# Shaping a minibinder for a fern ACT domain

A tryptophan stands out at this site, on a helix beside a β-strand and a positively charged loop. The target is an ACT domain-containing protein from the fern family Pteridaceae, possibly shown as a single domain. Every structure here comes from a model, and every binding effect is predicted from those interfaces rather than measured.

Target sequence: MGNGRRSNPYTLHNELNVLSAEVSAHIYNGTDACITLSVPKKRGIWPAIMQTLHSYNIEVVNATLTSNNKTDFHCIHCKLEEESGLDRDDLESLFDDICIRELSIKPCRVQ

Starting binder, 82 residues: SNKELEKLFEKIEKAAKKGDKKKALKLIKKLKKKIKSIEDKDELFELIWYIVFDGEGSYQLDQKNIKKEIDKLIKKLEKQIQ

Backbone model:
């Protein structure tokens, strides 16, 4: 009376996992900015960030790079040129473009 | 970018993880010579960051002194291996 039972575990784990990114920017004291981002880890993203900020004449002063094996959490302190007219939305859009280009992810805002 | 440099970092990582300290330190000496030809310091920093910290943890980067930051990371890597 024995029947062979087959366990056929179809799992869709990867289909249920959504990669996400978050970016927020804050400008203070007129020309200082802090940009916080959370993105999936990918080699090349840091040079891409630096190149993009440089192309807009945004000086990176320092950064805190925090990572685990899956996610990068970075806080970047920048100086803006007064004449640039760049605001919070501009900074967040710059990082949106980086994330779309490098990761194919449109970041969300925390606020 | 520089595939030869990427392969060198991979060899250093493998030797360090296997505990082959003499090989890892010899490869780091080779790395120091190649650093002189590297223009993209941000790419170099990212590569060392993944070697030294295995891409995990927190690092406080002073971007204005990127060359000194790179030197400090290499010395830290040597210290961890020795």
């Amino acid at each position: 009376m024995g029947n062979g039972r087959r366990s056929n575990p179809y799992t869709l784990h990867n289909e249920l996992n959504v990669l996400s990114a978050e970016v927020s920017a804050h400008i203070y004291n007129g020309t200082d900015a802090c940009i916080t981002l959370s993105v999936p880890k990918k080699r090349g993203i840091w040079p891409a960030i630096m190149q993009t900020l440089h192309s807009y004449n945004i000086e990176v002063v320092n950064a805190t790079l925090t990572s685990n094996n899956k996610t990068d959490f970075h806080c970047i302190h920048c100086k803006l040129e007064e004449e640039s007219g760049l605001d919070r939305d501009d900074l967040e859009s710059l990082f949106d473009d980086i994330c779309i280009r490098e990761l194919s992810i449109k970041p969300c805002r925390v606020q | 970018s520089n595939k030869e440099l990427e392969k060198l970092f991979e060899k250093i990582e493998k030797a360090a993880k296997k505990g082959d300290k003499k090989k890892a330190l010899k490869l780091i000496k080779k790395l120091k010579k190649k650093i002189k030809s590297i223009e993209d310091k941000d790419e170099l920093f990212e590569l060392i960051w993944y070697i030294v910290f295995d891409g995990e943890g927190s690092y406080q980067l002073d971007q204005k002194n990127i060359k000194k930051e790179i030197d400090k990371l290499i010395k830290k890597l040597e210290k961890q291996i020795q």

The binder's third helix lies against the target's Trp46 and Pro47, while its strand pairs with the target's strand. Each step mutates the parent sequence, the best binder so far.

## Phenylalanine 45 to histidine, glycine 57 to alanine, leucine 61 to isoleucine

What do three modest substitutions do? Predicted affinity decreases sharply, and no reliable complex emerges. In the parent, Phe45 and Leu61 both touch target Leu65, and Gly57 pairs with target Ser67. Added polarity, bulk or branching could each disturb this fit.

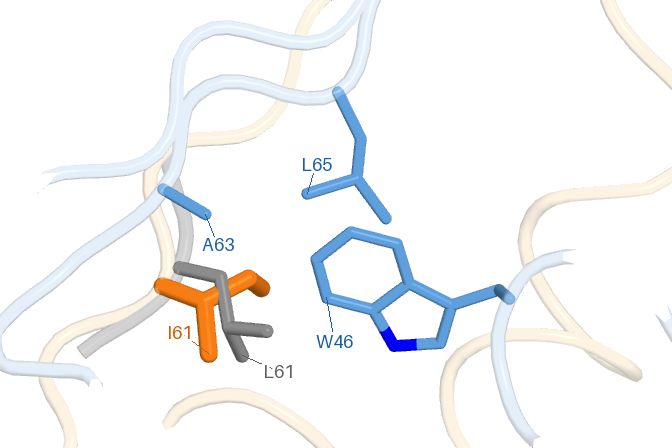
Leucine 61 to isoleucine near target Trp46, Ala63 and Leu65, with the old side chain gray, the new orange and target residues blue. Only one of the repeated predictions is pictured each time, with dashes for its possible hydrogen bonds; the text goes by what most predictions agree on, which may be fewer bonds.

## Glutamate 56 to glycine, serine 58 to threonine

How does the calculation treat this pair? It strongly disfavors it. Thr58 keeps serine's hydrogen bond to target Thr66, but Gly56 gives up contact with target Asn68 and Asn69. The binder shifts, and its Glu46 loses a hydrogen bond to target Gly44.

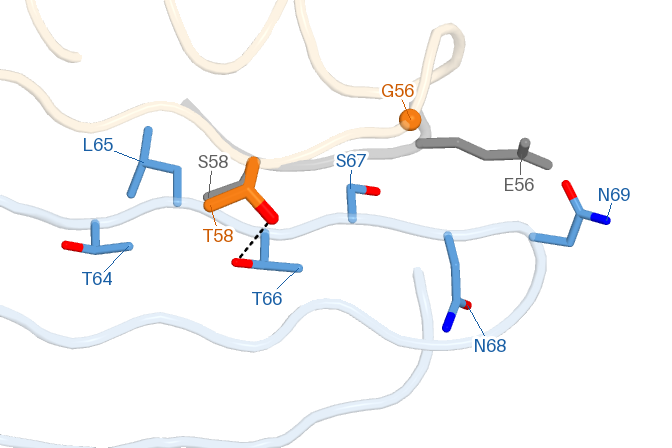
Serine 58 to threonine and glutamate 56 to glycine, beside target residues Thr64 through Asn69.

## Glutamate 46 to glutamine, glutamate 56 to isoleucine, glutamine 60 to leucine

What follows from removing two charges and an amide? The change is expected to hurt badly, and the binder's placement becomes uncertain. The parent's Glu46 hydrogen-bonds to the backbone of target Gly44 and Trp46, where a negative charge probably suits the helix's start. Leucine also cannot reproduce Gln60's hydrogen bond to target Thr64.

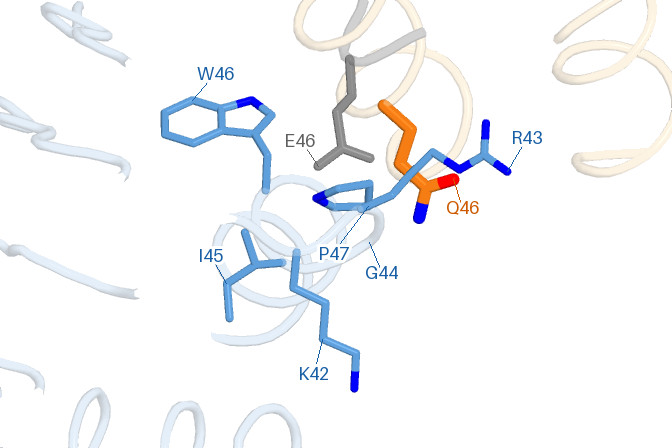
Glutamate 46 to glutamine, overlaid on the parent's pose near target Lys42 through Pro47.

## Serine 58 to lysine, leucine 61 to serine

How does the strand respond? Predicted affinity falls steeply, with no dependable model. Binder Ser58 had hydrogen-bonded to target Thr66, and Leu61 had covered target Trp46 and Leu65. A small, polar serine would probably leave that hydrophobic patch exposed.

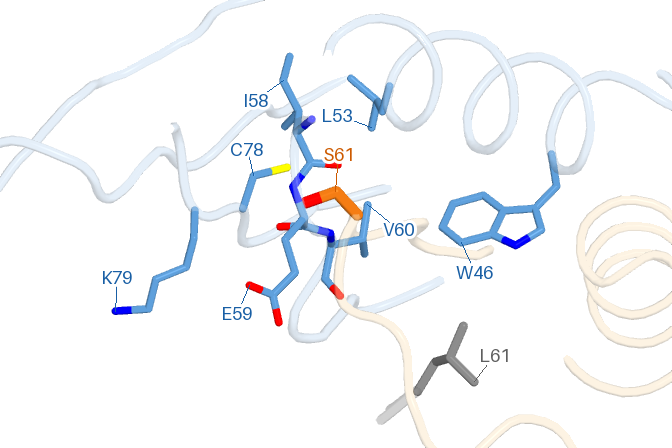
Leucine 61 to serine, overlaid on the parent's pose with target Trp46, Leu53 and Val60 among the residues drawn.

## Glycine 57 to threonine, leucine 61 to glutamine

What about two polar replacements? They are heavily disfavored by the calculation, which finds no convincing arrangement. Threonine may crowd the backbone pairing with target Ser67, while glutamine offers an amide to the nonpolar surface that Leu61 occupied.

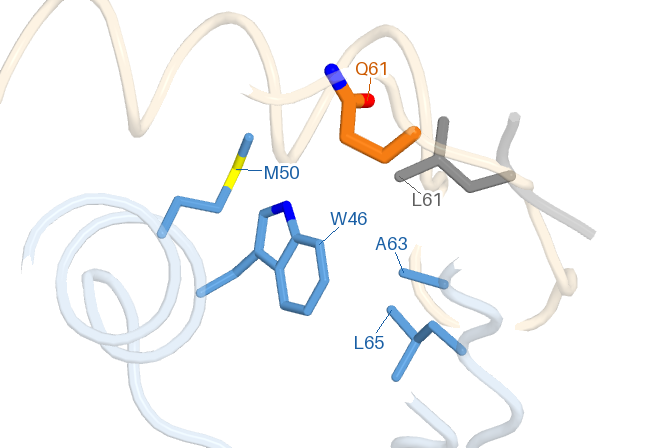
Leucine 61 to glutamine near target Trp46, Met50, Ala63 and Leu65.

## Glutamate 6 to valine, glutamate 56 to tyrosine

What happens when two acids become neutral? A large loss of affinity is predicted, without a trustworthy complex. Binder Glu6 only grazed target Arg43, and Glu56 rested against target Asn68 and Asn69. These contacts do little to explain the loss.

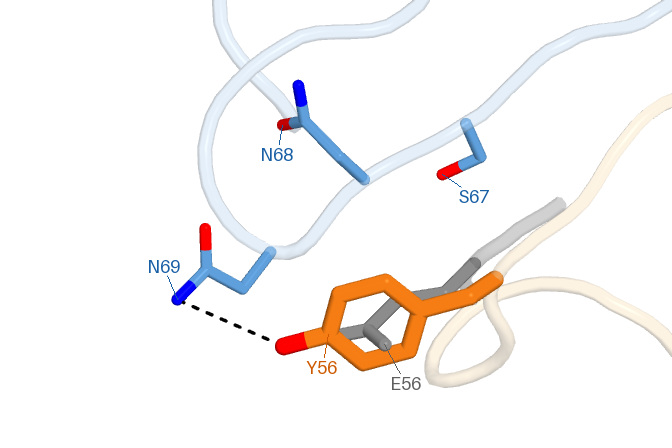
Glutamate 56 to tyrosine near target Ser67, Asn68 and Asn69.

## Serine 58 to threonine, tyrosine 59 to methionine

How do these strand neighbors fare? They are expected to hurt considerably, and the docking is unresolved. Binder Ser58 bonded to target Thr66, while Tyr59 paired with target Leu65 through its backbone. Methionine could do that too, so the cause is unclear.

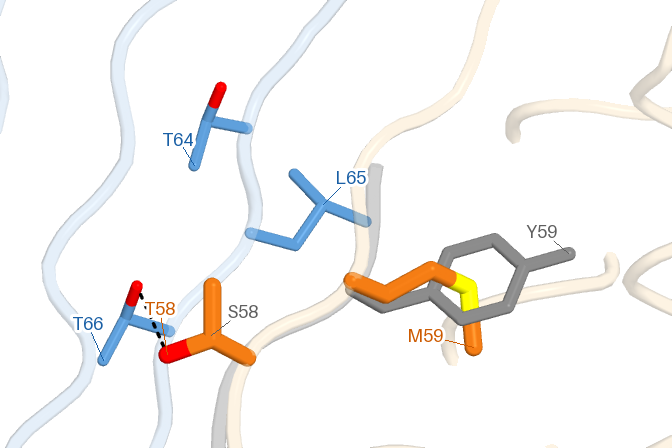
Serine 58 to threonine and tyrosine 59 to methionine, opposite target Thr64, Leu65 and Thr66.

## Phenylalanine 9 to leucine, glutamate 56 to glycine

What comes of two smaller residues? Predicted affinity increases, and both mutations enter the parent sequence. Position 9 has no consistent target contact, and Gly56 only brushes target Ser67 and Asn68, but binder Tyr50 now reaches target Asp72. Since Gly56 also appeared in a disfavored pair, its effect may depend on context.

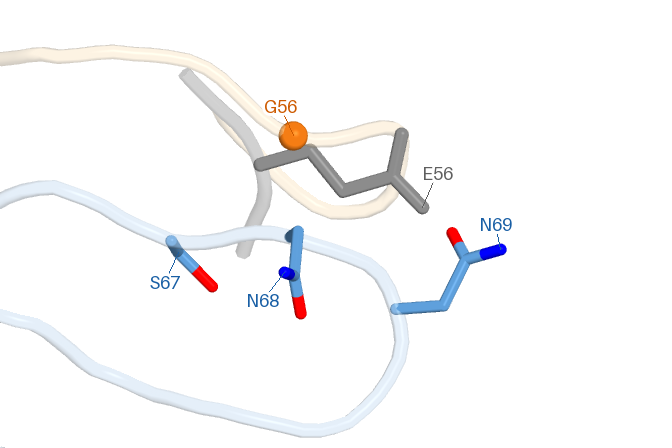
Glutamate 56 to glycine near target Ser67, Asn68 and Asn69.

## Glutamate 43 to leucine, glutamate 46 to leucine, tryptophan 49 to histidine

How does this reworked helix perform? The calculation strongly disfavors it and cannot place it securely. Binder Glu43 touched target Pro47, and Trp49 spanned target Leu65, Ser67, Asp72 and His74. Leucine at 46 cannot supply glutamate's hydrogen bonds to the backbone of target Gly44, Ile45 and Trp46, a plausible cost.

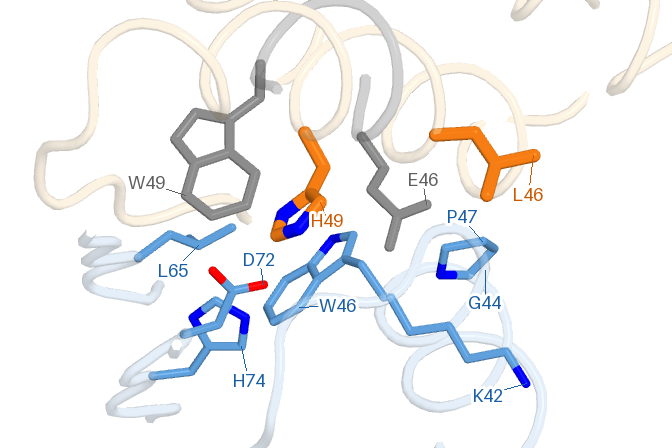
Glutamate 46 to leucine and tryptophan 49 to histidine, overlaid on the parent's pose near target Trp46, Pro47, Leu65 and His74.

## Serine 58 to threonine, glutamine 63 to glycine

What if one side chain grows and another disappears? Predicted affinity drops far below the parent's. Thr58 still bonds to target Thr66 and Gly63 to the backbone of target Val61, but glutamine's contact with target Val60 is gone. The binder moves, perhaps because this end is less well anchored.

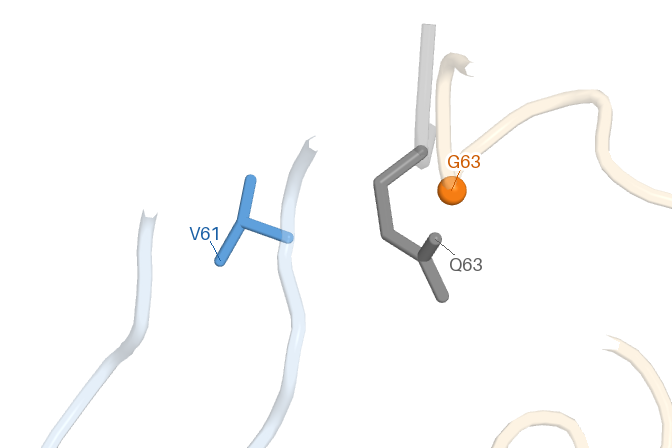
Glutamine 63 to glycine near target Val61, with the parent overlaid on the new pose.

## Glutamate 43 to arginine, leucine 61 to phenylalanine

What do a charge reversal and a ring bring? They are expected to hurt. Arg43 on the binder still meets target Pro47, and Phe61 adds side-chain contact with target Ala63. However, binder Gln60 loses its hydrogen bond to target Thr64, and Lys64 its salt bridge to target Glu59. The ring may nudge the strands apart.

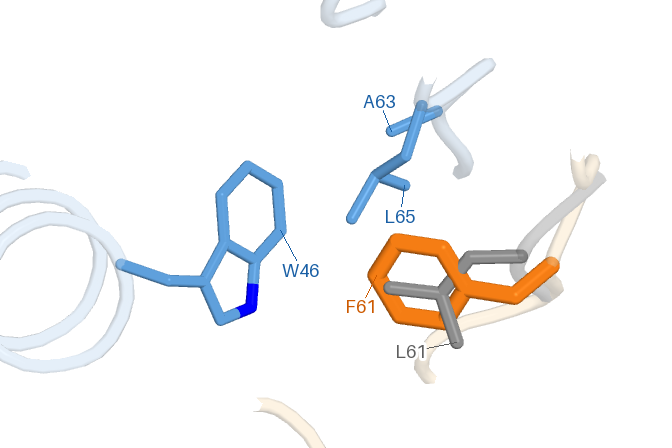
Leucine 61 to phenylalanine near target Trp46, Ala63 and Leu65.

## Tryptophan 49 to phenylalanine, glutamine 63 to aspartate

How are a smaller ring and a short acid received? They are strongly disfavored by the calculation. The binder repositions, with Phe49 on target Trp46 instead of the surface around target Leu65 and His74. Asp63 loses the backbone bond to target Val61, and its charge may suit those valine-rich surroundings poorly.

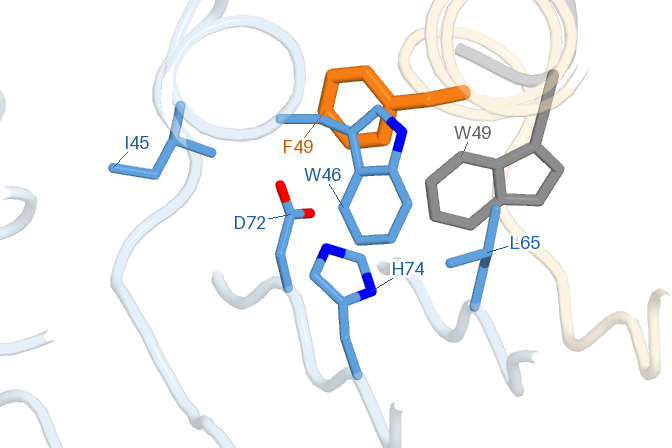
Tryptophan 49 to phenylalanine near target Trp46, Leu65 and His74, with the parent overlaid on the new pose.

## Glutamate 46 to leucine, glutamine 63 to asparagine

Where does this combination lead? Predicted affinity decreases greatly. In a shifted complex, Asn63 gains hydrogen bonds to target Glu59 and Val60. Leu46 still touches target Trp46 and Pro47 but forfeits all of glutamate's hydrogen bonds, suggesting that packing alone is insufficient here.

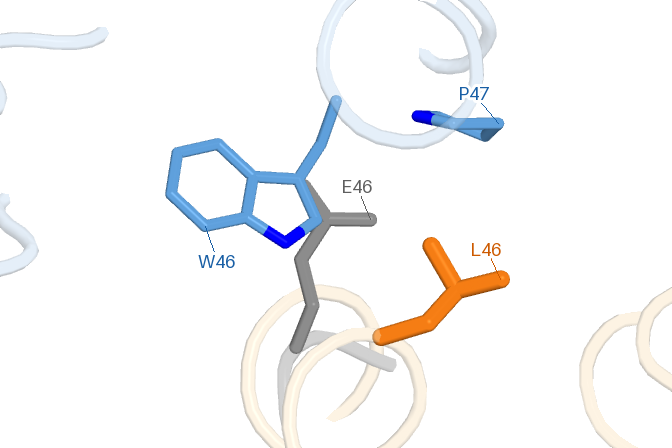
Glutamate 46 to leucine near target Trp46 and Pro47, with the parent overlaid on the new pose.

## Aspartate 42 to phenylalanine, serine 58 to asparagine

What is the effect of enlarging both? It is expected to hurt substantially. Phe42 keeps contact with target Met50 but trades target Pro47 for Trp46, and Asn58 loses the hydrogen bond to target Thr66. Binder Phe45 also leaves target Leu65, so the added bulk may disrupt neighboring packing.

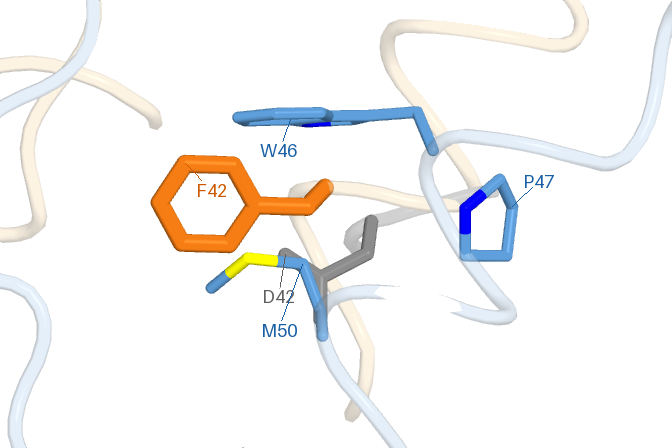
Aspartate 42 to phenylalanine near target Trp46, Pro47 and Met50.

## Glutamate 43 to leucine, serine 58 to threonine, glutamine 63 to methionine

How does this trio compare? The calculation favors it, and all three are carried forward. Leu43 stays on target Pro47, and Thr58 keeps the bond to target Thr66. Met63 retains glutamine's contacts and extends to target Met50 and Val61. That hydrophobic packing may outweigh binder Lys64's lost salt bridge, though no mutation is tested alone.

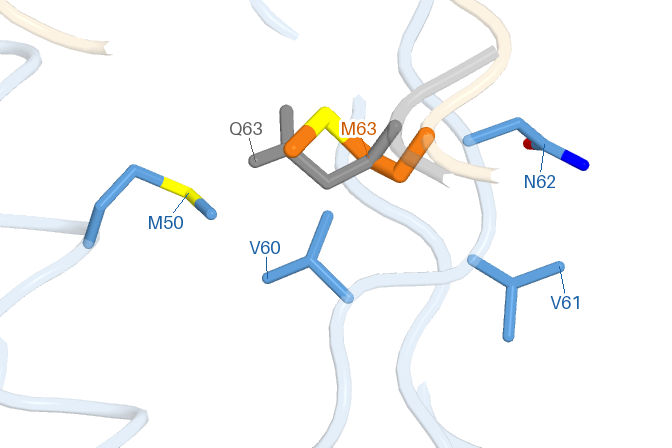
Glutamine 63 to methionine near target Met50, Val60, Val61 and Asn62.

## Phenylalanine 45 to arginine, tyrosine 50 to isoleucine, tyrosine 59 to phenylalanine

What happens when three aromatics change? Predicted affinity plunges. Phe59 preserves its backbone pairing, but the binder shifts and Arg45 leaves target Trp46 and Leu65 for Met50. Ile50 has no lasting contact, whereas tyrosine lay along target Lys41 to Arg43 and hydrogen-bonded to target Lys42 and Asp72.

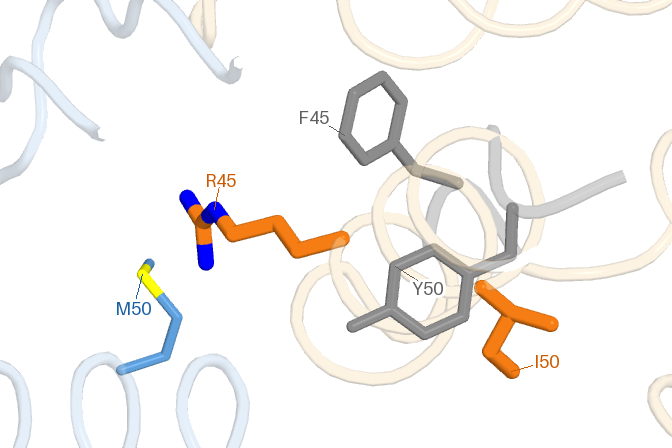
Tyrosine 50 to isoleucine and phenylalanine 45 to arginine, with target Met50 drawn and the parent overlaid on the new pose.

## Aspartate 42 to asparagine, glutamine 60 to glutamate

Does exchanging acid and amide matter? The swap is expected to hurt severely. As the binder moves, Asn42 leaves target Pro47 and Met50 for His54, and Glu60 loses the hydrogen bond to target Thr64. Similar shapes apparently do not guarantee similar binding.

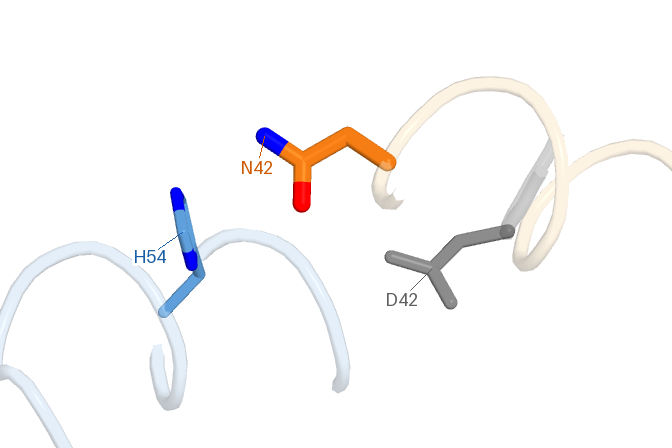
Aspartate 42 to asparagine near target His54, with the parent overlaid on the new pose.

## Glutamate 6 to asparagine, glutamate 10 to threonine, phenylalanine 53 to glutamine

How do three neutral, polar residues do? The calculation disfavors them by a wide margin. Asn6 gains a hydrogen bond to target Arg43, but Thr10 cannot keep glutamate's salt bridge to it. Gln53 loses a backbone bond to target Lys41, and the displaced binder lets go of target Pro47 at positions 42 and 43.

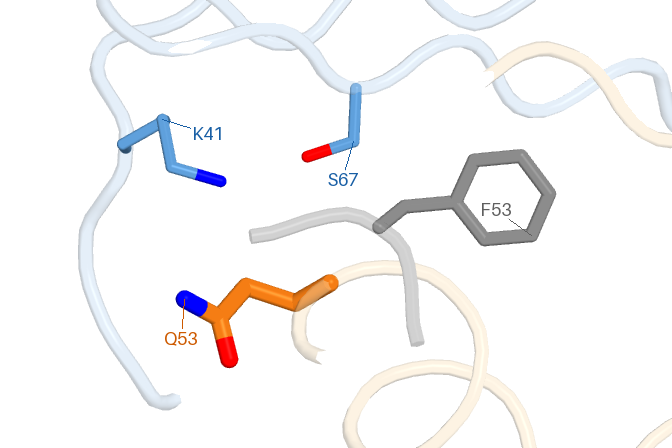
Phenylalanine 53 to glutamine near target Lys41 and Ser67, with the parent overlaid on the new pose.

## Tryptophan 49 to arginine, glycine 55 to lysine

What do two positive charges contribute? They are expected to help, and both are kept. Arg49 gives up tryptophan's contacts with target Asp72 and His74, but stays on target Leu65 and hydrogen-bonds to target Ser67. Its long stem and polar tip may suit this mixed surface. Lys55 makes no persistent contact, while Leu61 gains packing against target Ala63.

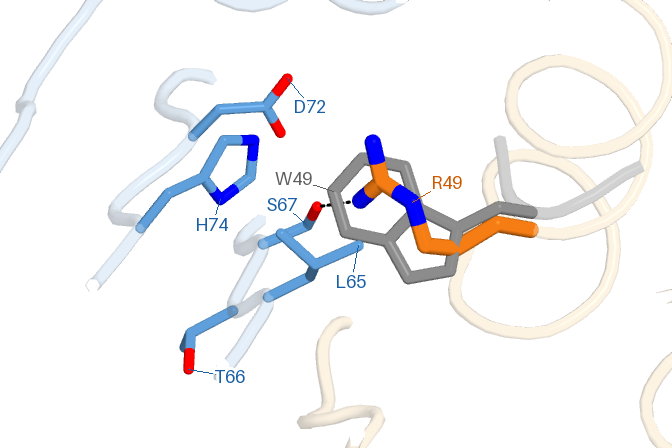
Tryptophan 49 to arginine near target Leu65, Thr66, Ser67, Asp72 and His74.

## What this target wants from a binder

The best design carries Leu9, Leu43, Arg49, Lys55, Gly56, Thr58 and Met63. Its interface is confidently modelled, and its predicted affinity is far above the starting binder's.

Final binder: SNKELEKLLEKIEKAAKKGDKKKALKLIKKLKKKIKSIEDKDLLFELIRYIVFDKGGTYQLDMKNIKKEIDKLIKKLEKQIQ

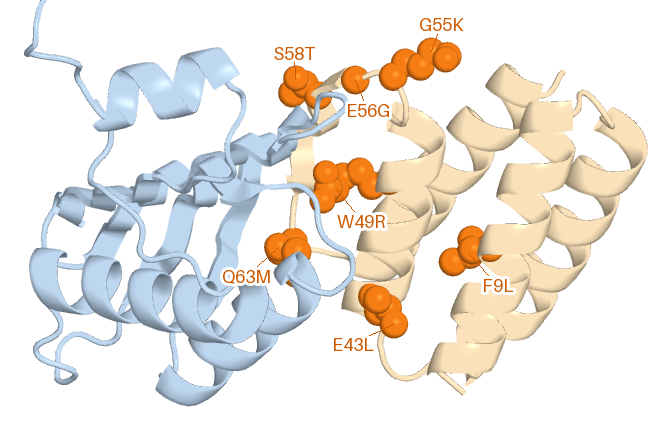
The final complex, with the target pale blue, the binder pale orange and side chains that differ from the start as orange spheres.

The predictions favor a binder strand paired with the target's, through backbone bonds from positions 57, 59, 61 and 63. Along it, they favor glycine at 57, a small hydroxyl side chain at 58 for target Thr66, and glutamine at 60 for target Thr64.

They also favor hydrophobic cover: binder Phe45 and Leu61 on target Trp46 and Leu65, Leu43 on target Pro47, and Met63 on target Met50 and Val60. Polar anchors complete the fit, with binder Glu46 at the start of the target helix, Tyr50 bridging target Lys42 and Asp72, Arg49 reaching target Ser67, and an acid near target Arg43.

The calculation disfavors designs that replace binder Asp42 or Glu46, put polar residues at 45 or 61, or shorten position 63. Because mutations always came in groups, these preferences remain inferences.